The target is a sigma-70 family RNA polymerase sigma factor from Nocardioides.

Target sequence: MDEDPAGEHRLVDRARRGDPDAWELLYRRAYPRLIAFARRRLMAEEQAEEAVSETMARAMDAIGRYRPGSSGIEGWLFGIARNVVLESYRSSGRHRATDPTSLTAIAATPAQGSPEHAVLVTEERRMLVTAFERLSAADRELLELRVLAGLDAQQVGALTGRRAGAVRTAQSRALARLRTNFEGLMA

Starting minibinder: MIESLEELREAMVASGVISPGARVRAALRLAPDSPDYLHVLYDADGRLYAEAVRVPSDRRVEVIGSD

The two are predicted to dock like this:
């Protein structure tokens, strides 16, 4: 029935009118990625859930200012989530000994059915987690926005002040560094 | 949702992302409750590769950033 990208426009229009079903759809679609983004940056599960709830509350207050564009509604939500998480660092007031984004990543790689395969997957998964954590904060954020948040290069570019081409180049370099880090752990 | 490295390999082969002879070494799912997006390490032709992929429910694997 739609002749253009009317589905997002209709969802946004409904959200602007306060339609609870529209907000529930946005929440359900975004929650798995928003909570994972928050969990990797905040120490406590409760803090991560509060950050997602605050993200949605701010989104509801700010949806009238949302302009459909290159970042899309999901990119806009992640921009809010980024800000909420950064504010949570500042409001904690606690001095952290290391980079807050160095929280242990949870790798949910499905294990194969045999004990031998499960052990191999676990070891290489730990190496891949370590290789990812050795990336710079900027490389990690870029890969998380692309892969964890599922944003296209244009959406990430809008969030980070870069053109889509620059995002794709930076991603290629970050993946090469991830591979190099992983290879170093094998040696 | 992909539940094993063999399922991932099969989907990637069927989608033409890797050759049938390639071996998936590891995959990192950064969102336990969102299975669609993975970092994958795989061996092909004696070399190790790192890719970011999306695995939708229809198993048509897409390399993220391939354009």
């Amino acid at each position: 029935m739609d002749e253009d990208p009317a589905g997002e426009h209709r969802l946004v229009d409904r959200a602007r009118r306060g339609d609870p079903d529209a907000w529930e759809l946005l929440y359900r679609r975004a929650y798995p990625r928003l909570i994972a983004f928050a969990r990797r940056r905040l120490m406590a599960e409760e803090q991560a859930e509060e950050a997602v709830s605050e993200t949605m509350a701010r989104a509801m207050d700010a949806i009238g200012r949302y302009r459909p564009g290159s970042s899309g509604i999901e990119g806009w939500l992640f921009g809010i989530a980024r800000n909420v998480v950064l504010e949570s660092y500042r409001s904690s007031g606690r001095h952290r000994a290391t980079d807050p984004t160095s929280l242990t990543a949870i790798a949910a790689t499905p294990a194969q059915g045999s004990p031998e395969h499960a052990v191999l997957v676990t070891e290489e998964r730990r190496m891949l987690v370590t290789a990812f954590e050795r990336l710079s904060a900027a490389d990690r954020e870029l890969l998380e926005l692309r892969v964890l948040a599922g944003l296209d290069a244009q959406q990430v570019g809008a969030l980070t002040g870069r053109r889509a081409g620059a995002v794709r180049t930076a991603q290629s370099r970050a993946l090469a560094r991830l591979r190099t880090n992983f290879e170093g752990l094998m040696a | 949702m992909i539940e094993s490295l063999e399922e991932l390999r099969e989907a990637m082969v069927a989608s033409g992302v890797i050759s049938p002879g390639a071996r998936v070494r590891a995959a990192l799912r950064l969102a336990p409750d969102s299975p669609d997006y993975l970092h994958v390490l795989y061996d092909a032709d004696g070399r190790l590769y790192a890719e970011a992929v999306r695995v939708p429910s229809d198993r048509r694997v897409e390399v993220i950033g391939s354009d």

Every structure and every mutation's effect described here comes from computational prediction, not from measurement.

## P56->Y

Does P56->Y undermine what the starting binder already does well? No, it is predicted to build on it. In the binder's third strand, proline has no lasting contact with the target, while tyrosine just reaches target D2. That is little to explain a gain, so tyrosine may also help by suiting a strand better than proline does. This mutant becomes the parent sequence.

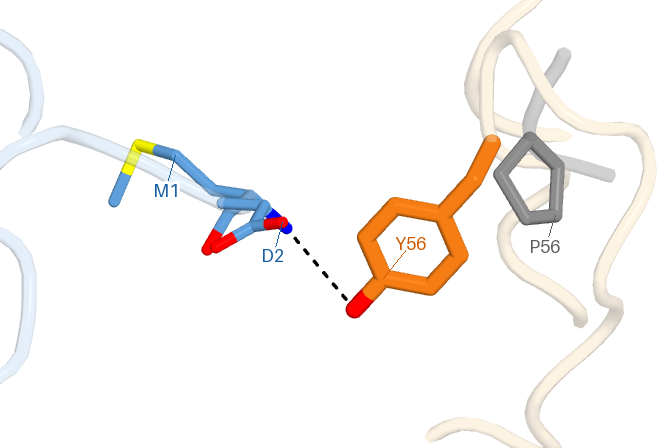
P56->Y near target M1 and D2, with the old side chain gray, the new one orange and target residues blue. Here and below, any dashes link polar atoms that lie close in one sampled model; the text goes by what most predictions agree on, which may be fewer bonds.

## S34->D + G65->A

How does S34->D + G65->A rate as a change to binding? Most likely very harmful, by prediction. Binder loop position 34 trades a faint contact with target R33 for one with M1. In the binder's tail, A65 settles against target Q171 and the following residues find new partners, but binder I64 leaves target R146 and V147. This pair alone cannot tell us how the blame divides.

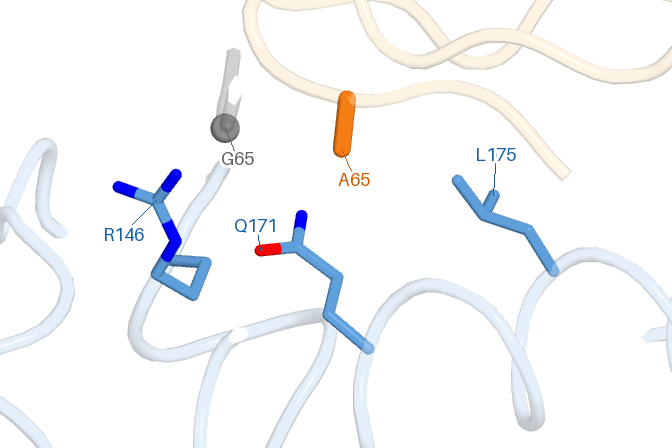
G65->A beside target R146, Q171 and L175.

## L28->A + R54->A

Does the L28->A + R54->A mutant hold the target more tightly? Seemingly not; its predicted grip loosens drastically, and it can no longer be placed reliably. L28, in the binder's first strand, normally rests against target A105, L128 and F132, whereas third-strand R54 only grazes target M1. Losing leucine's hydrophobic bulk is the likelier cause, though neither mutation is tested alone.

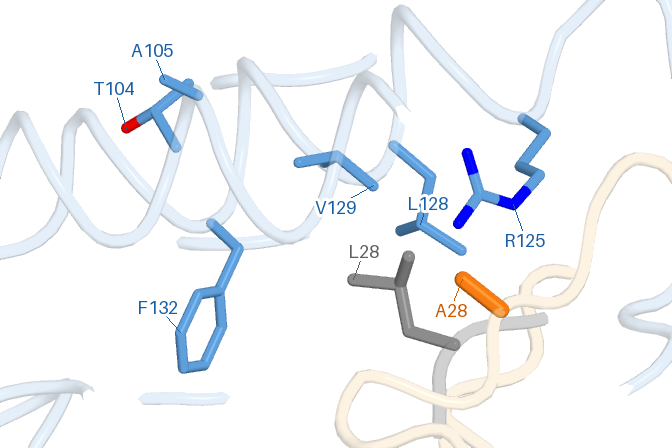
L28->A among target T104, A105, R125, L128, V129 and F132.

## L28->Y + A31->M

Does L28->Y + A31->M undermine the parent sequence's strengths? Yes, severely, with no dependable binding arrangement predicted. Tyrosine brings a rigid ring and a hydroxyl to leucine's spot by target L128 and F132. Methionine lengthens a loop residue that had skimmed target P32, A36 and L148. Either could crowd the interface.

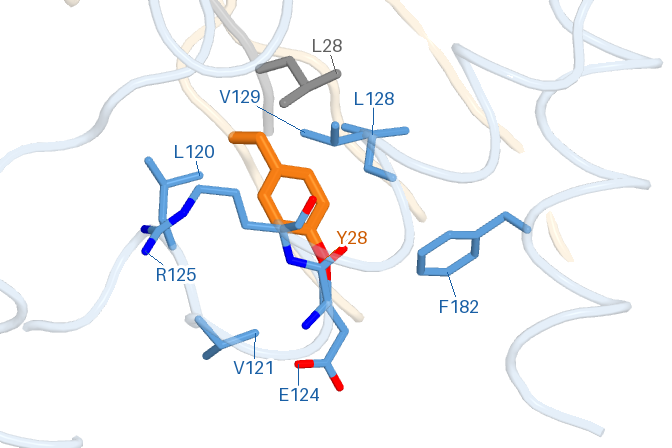
L28->Y with target residues including E124, R125, L128 and F182.

## S34->D

How does S34->D rate on its own? Harmful to predicted binding, most likely. Serine only brushes target R33, while aspartate lies against it and forms a salt bridge. Pairing opposite charges looks favorable, so the contacts do not explain the loss.

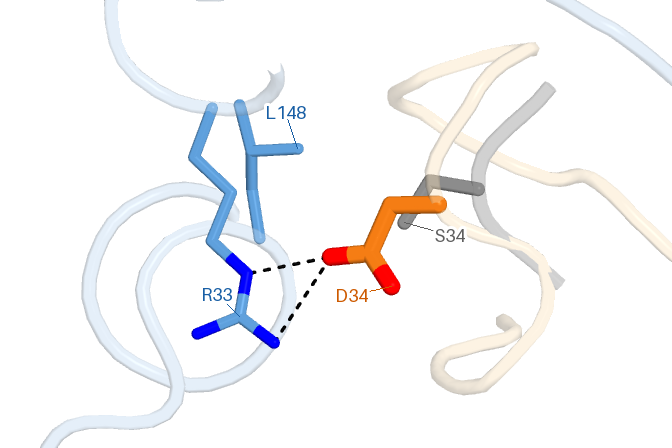
S34->D beside target R33 and L148.

## G65->A

Does G65->A alone give a tighter hold? Seemingly not; the modelled grip loosens. Glycine lightly meets target R146 and Q171, and alanine leans more fully on Q171. Binder S66 gains a backbone hydrogen bond to target S172, and binder D67 reaches target L175 and A176. In exchange, binder I64 loses target R146 and V147, and binder L30 loses its backbone hydrogen bond to target R40. Glycine's flexibility may be what lets the tail keep I64 seated.

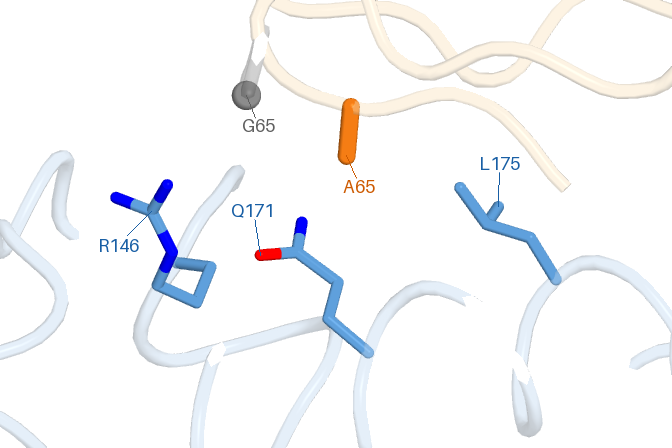
G65->A with target R146, Q171 and L175.

## P32->L + Y56->R + D67->Q

Does P32->L + Y56->R + D67->Q undercut the parent sequence? Yes, badly: the prediction settles on no trustworthy complex. The old side chains make only glancing contacts, with target A36, D2 and R168 respectively, which hardly accounts for the collapse. Losing a proline that stiffens the loop, or the previously helpful tyrosine, may contribute.

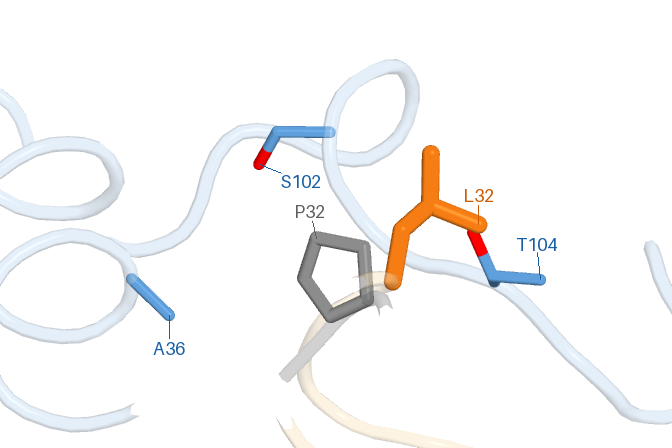
P32->L near target A36, S102 and T104.

## R23->M + A31->G

How should we rate R23->M + A31->G? Most likely harmful, the prediction says. First-strand position 23 loses its positive charge and its slight contact with target E124. Loop position 31 loses its methyl group and its light touch on target P32, A36 and L148. These marginal contacts may add up, or glycine may leave the loop too mobile.

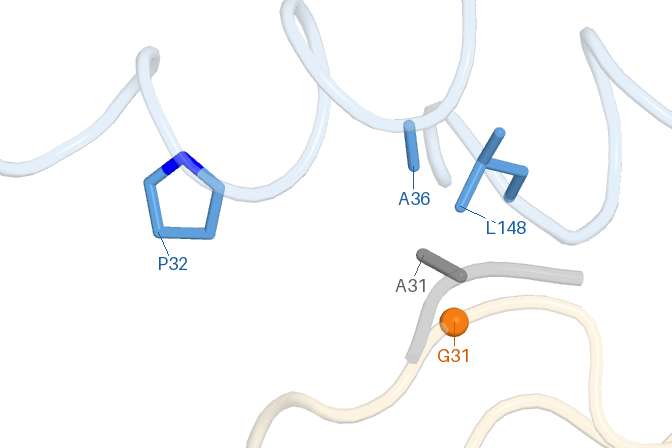
A31->G near target P32, A36 and L148.

## Y37->T + I64->S

Does the Y37->T + I64->S mutant cling more tightly? Seemingly not; its predicted hold is far weaker, and its placement becomes uncertain. In the parent sequence, second-strand Y37 covers target V147 and G150, while I64 lies against target R146 and V147 and makes a backbone hydrogen bond to Q171. Two small polar replacements probably strip away too much hydrophobic cover around target V147.

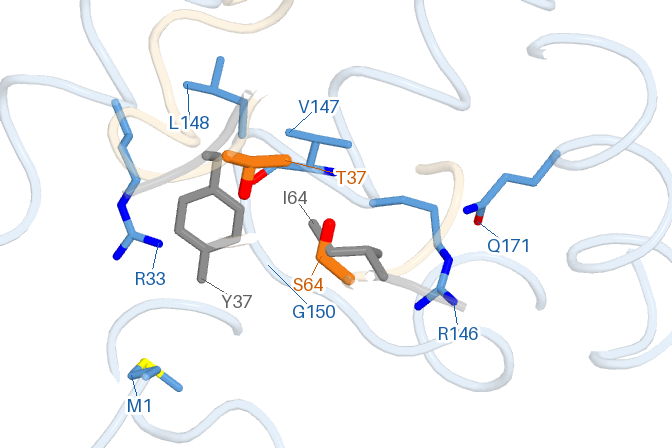
Y37->T + I64->S laid onto the parent sequence's pose, with target residues including R146, V147, G150 and Q171.

## S4->T + D36->S + S66->N

Does S4->T + D36->S + S66->N undermine what already works? No, it improves on it in the prediction, and all three mutations enter the parent sequence. None of the old residues has a steady partner. Now second-strand S36 sits against target V147, T4 near the binder's start grazes target Q112 and H117, and N66 in the tail stays free.

The binder's sheet also rearranges its contacts. Its L38 gains target F132 and L178 and its R25 gains target F182, while its Y37 and H39 give up target V147. Removing a charge near hydrophobic V147 plausibly helps, but D36->S is never isolated.

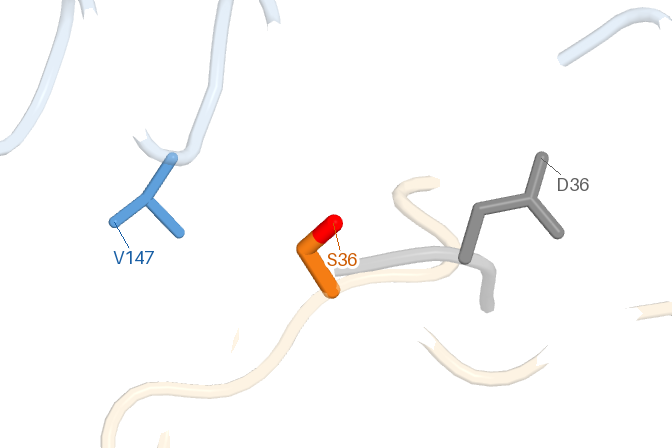
D36->S beside target V147, with the old binder laid onto the new pose.

## A27->V + R29->K + A31->M

What is the verdict on A27->V + R29->K + A31->M? Most likely very harmful to modelled binding. First-strand V27 still only skims target L128, loop position 29 remains unengaged, and M31 adds target L148 to alanine's contact with R33. However, the whole binder shifts. Its H39 and L41 gain contacts, while its R25, S36 and L38 lose target F182, V147 and F132 respectively. The added bulk may push it into a poorer fit.

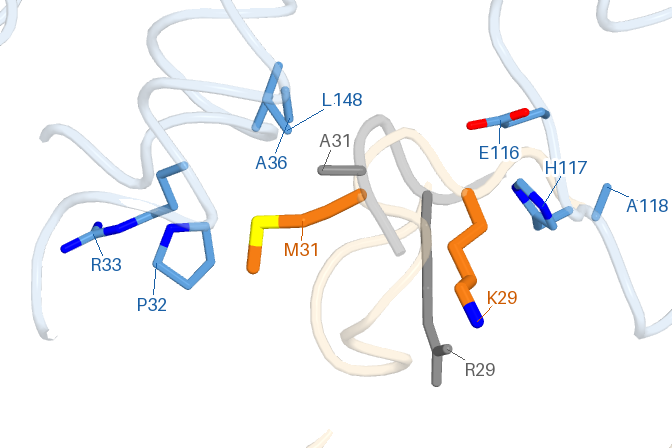
A31->M + R29->K with target residues including P32, R33, H117 and L148.

## L5->E + L28->I + A31->M

Does L5->E + L28->I + A31->M tighten the hold? Apparently not; the computed grip weakens. In the binder's helix, position 5 swaps hydrophobic contact with target V121 for a salt bridge to R125, and binder M31 spreads over target P32, R33 and L148. But binder I28 misses target F132, which leucine reaches, and binder L38 loses target L178. The new contacts may not repay those hydrophobic losses.

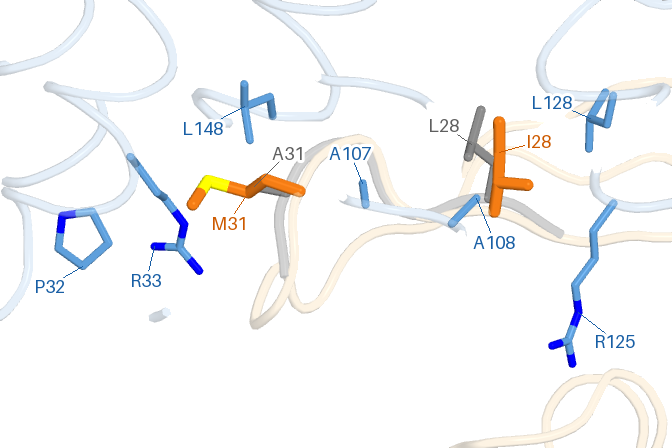
L28->I + A31->M with target residues including P32, R33, R125, L128 and L148.

## S34->D + H39->V

Does S34->D + H39->V erode the parent sequence's strengths? No, it is predicted to add to them, and both mutations are kept. Where serine only brushes target L148, D34 rests against it and forms a salt bridge with target R33. Second-strand position 39 gives up a faint contact with target L128.

S34->D alone hurts the earlier parent sequence despite the same salt bridge, so that bridge cannot be the whole story. The intervening removal of binder D36's nearby negative charge may matter, or the gain may come from valine, which favors strands.

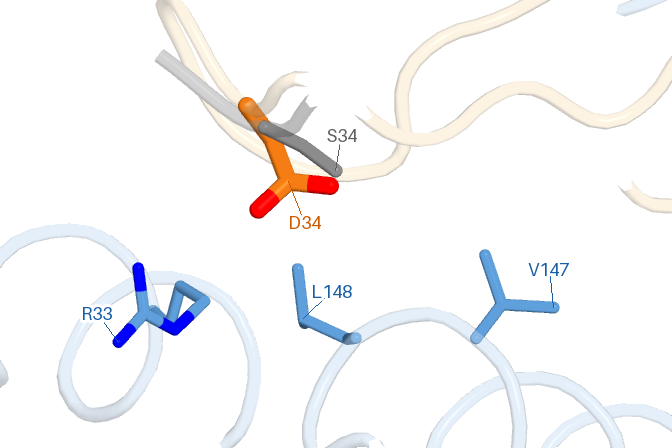
S34->D beside target R33, V147 and L148.

## L5->M + E51->Q

How does L5->M + E51->Q rate? Neutral for predicted binding, most likely, so the parent sequence stays. Helix position 5 moves from target A108 to L120, and third-strand position 51 skims target L175 with or without its charge. The binder shifts, making new contacts with target E124 and V129 while dropping others with F132 and L143. The exchanges appear to cancel.

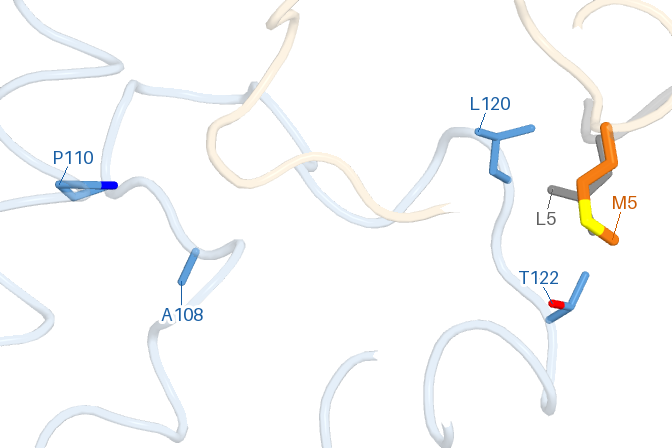
L5->M near target A108, P110, L120 and T122.

## L30->F + D34->G + S36->L

Does the L30->F + D34->G + S36->L mutant grip more firmly? Seemingly not; its predicted hold slackens sharply. In the loop, F30 keeps leucine's target neighbors F132, E144, V147 and L148, but lacks the backbone hydrogen bond to R40. Binder G34 loses target R33 and L148, and binder L36 loses target V147. The binder also moves, pulling its L38 off target L143 and L178. Larger hydrophobic side chains may fit poorly here, though the missing aspartate could matter as much.

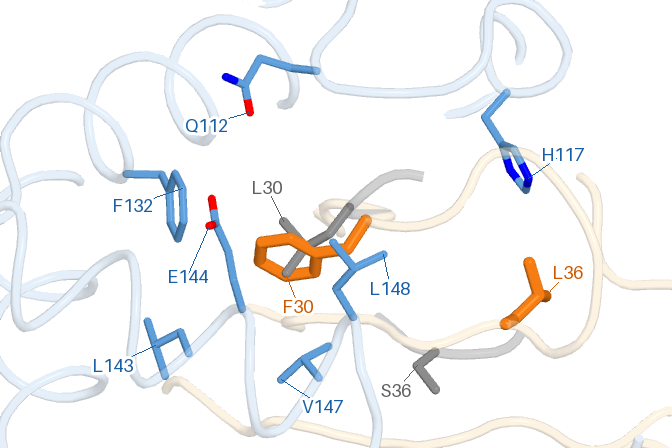
L30->F + S36->L with target residues including F132, L143, E144, V147 and L148.

## L48->M

Does L48->M set the parent sequence back? No, it keeps pace in the prediction, though it is not carried forward. Third-strand leucine meets target R179 and E183, and flexible methionine extends to F182 and M186 as well. Elsewhere, binder A26 and L28 gain contacts while binder L38 loses target L143. Both side chains seem adequate, and the wider reach brings no clear benefit.

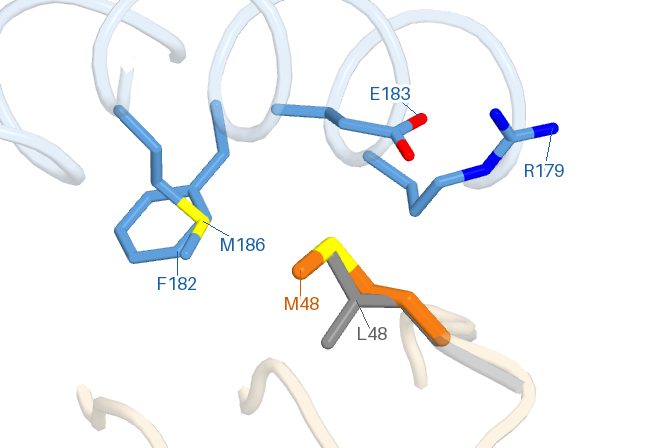
L48->M against target R179, F182, E183 and M186.

## A52->Q + D67->H

How does A52->Q + D67->H rate as a modification? Most likely very harmful, as modelled. Third-strand Q52 turns alanine's light contacts into closer ones with target V147 and L175, plus hydrogen bonds to Q171 and the L143 backbone. Meanwhile the binder's terminal residue loses its salt bridge to target R146 and its hydrogen bond to the A153 backbone, and merely grazes R168. Binder L28 also slips off target F132. An unfastened tail, crowding by glutamine, or both could be responsible.

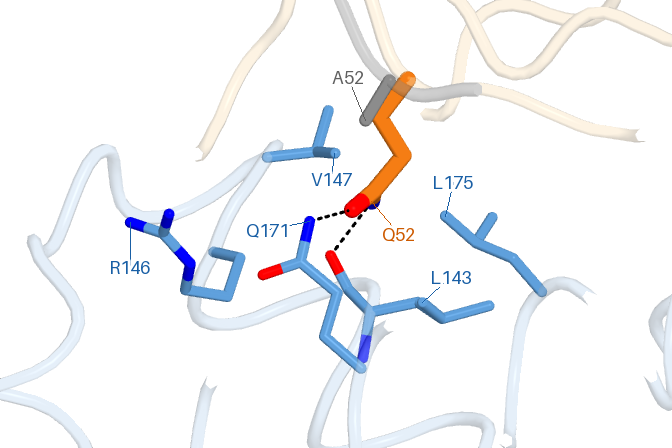
A52->Q among target L143, R146, V147, Q171 and L175.

## What the target wants

The best design carries S4->T + S34->D + D36->S + H39->V + P56->Y + S66->N. It is predicted to bind far better than the starting binder, with a confidently modelled interface.

Final sequence: MIETLEELREAMVASGVISPGARVRAALRLAPDDPSYLVVLYDADGRLYAEAVRVYSDRRVEVIGND

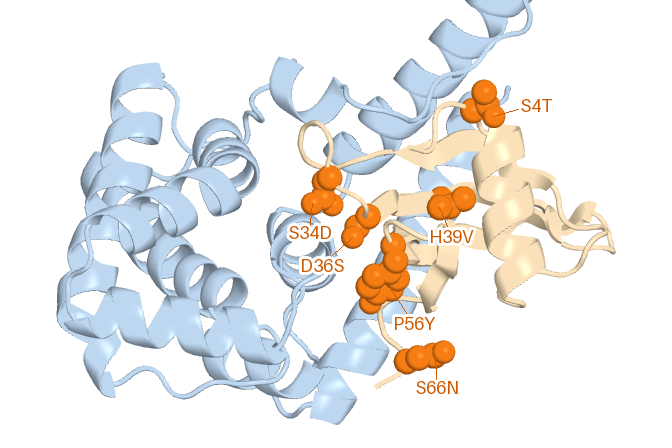
The final complex, with the target pale blue, the binder pale orange and side chains that differ from the start as orange spheres.

The predictions favor aliphatic side chains laid across the target's hydrophobic helix surfaces. Binder L28, L30 and L38 surround target F132 and between them reach target L128, L143, V147, L148 and L178. Binder A26 and V40 cover target F182, binder I64 holds target R146 and V147, and binder position 48 accepts leucine or methionine.

Around this core, the favored design matches charges, pairing binder R25, D34, R54 and D67 with target E124, R33, D2 and R146 respectively, although D34 appears in an improvement only alongside S36 and V39. Single mutations support tyrosine over proline at binder position 56 and glycine over alanine at 65. Combined mutations suggest, less firmly, keeping alanine at 31 and a small, uncharged residue at 36.

The predictions disfavor mutants that reshape binder L28, shrink I64 or dislodge the tail, and extra contacts tend not to help when they come at the expense of the hydrophobic core.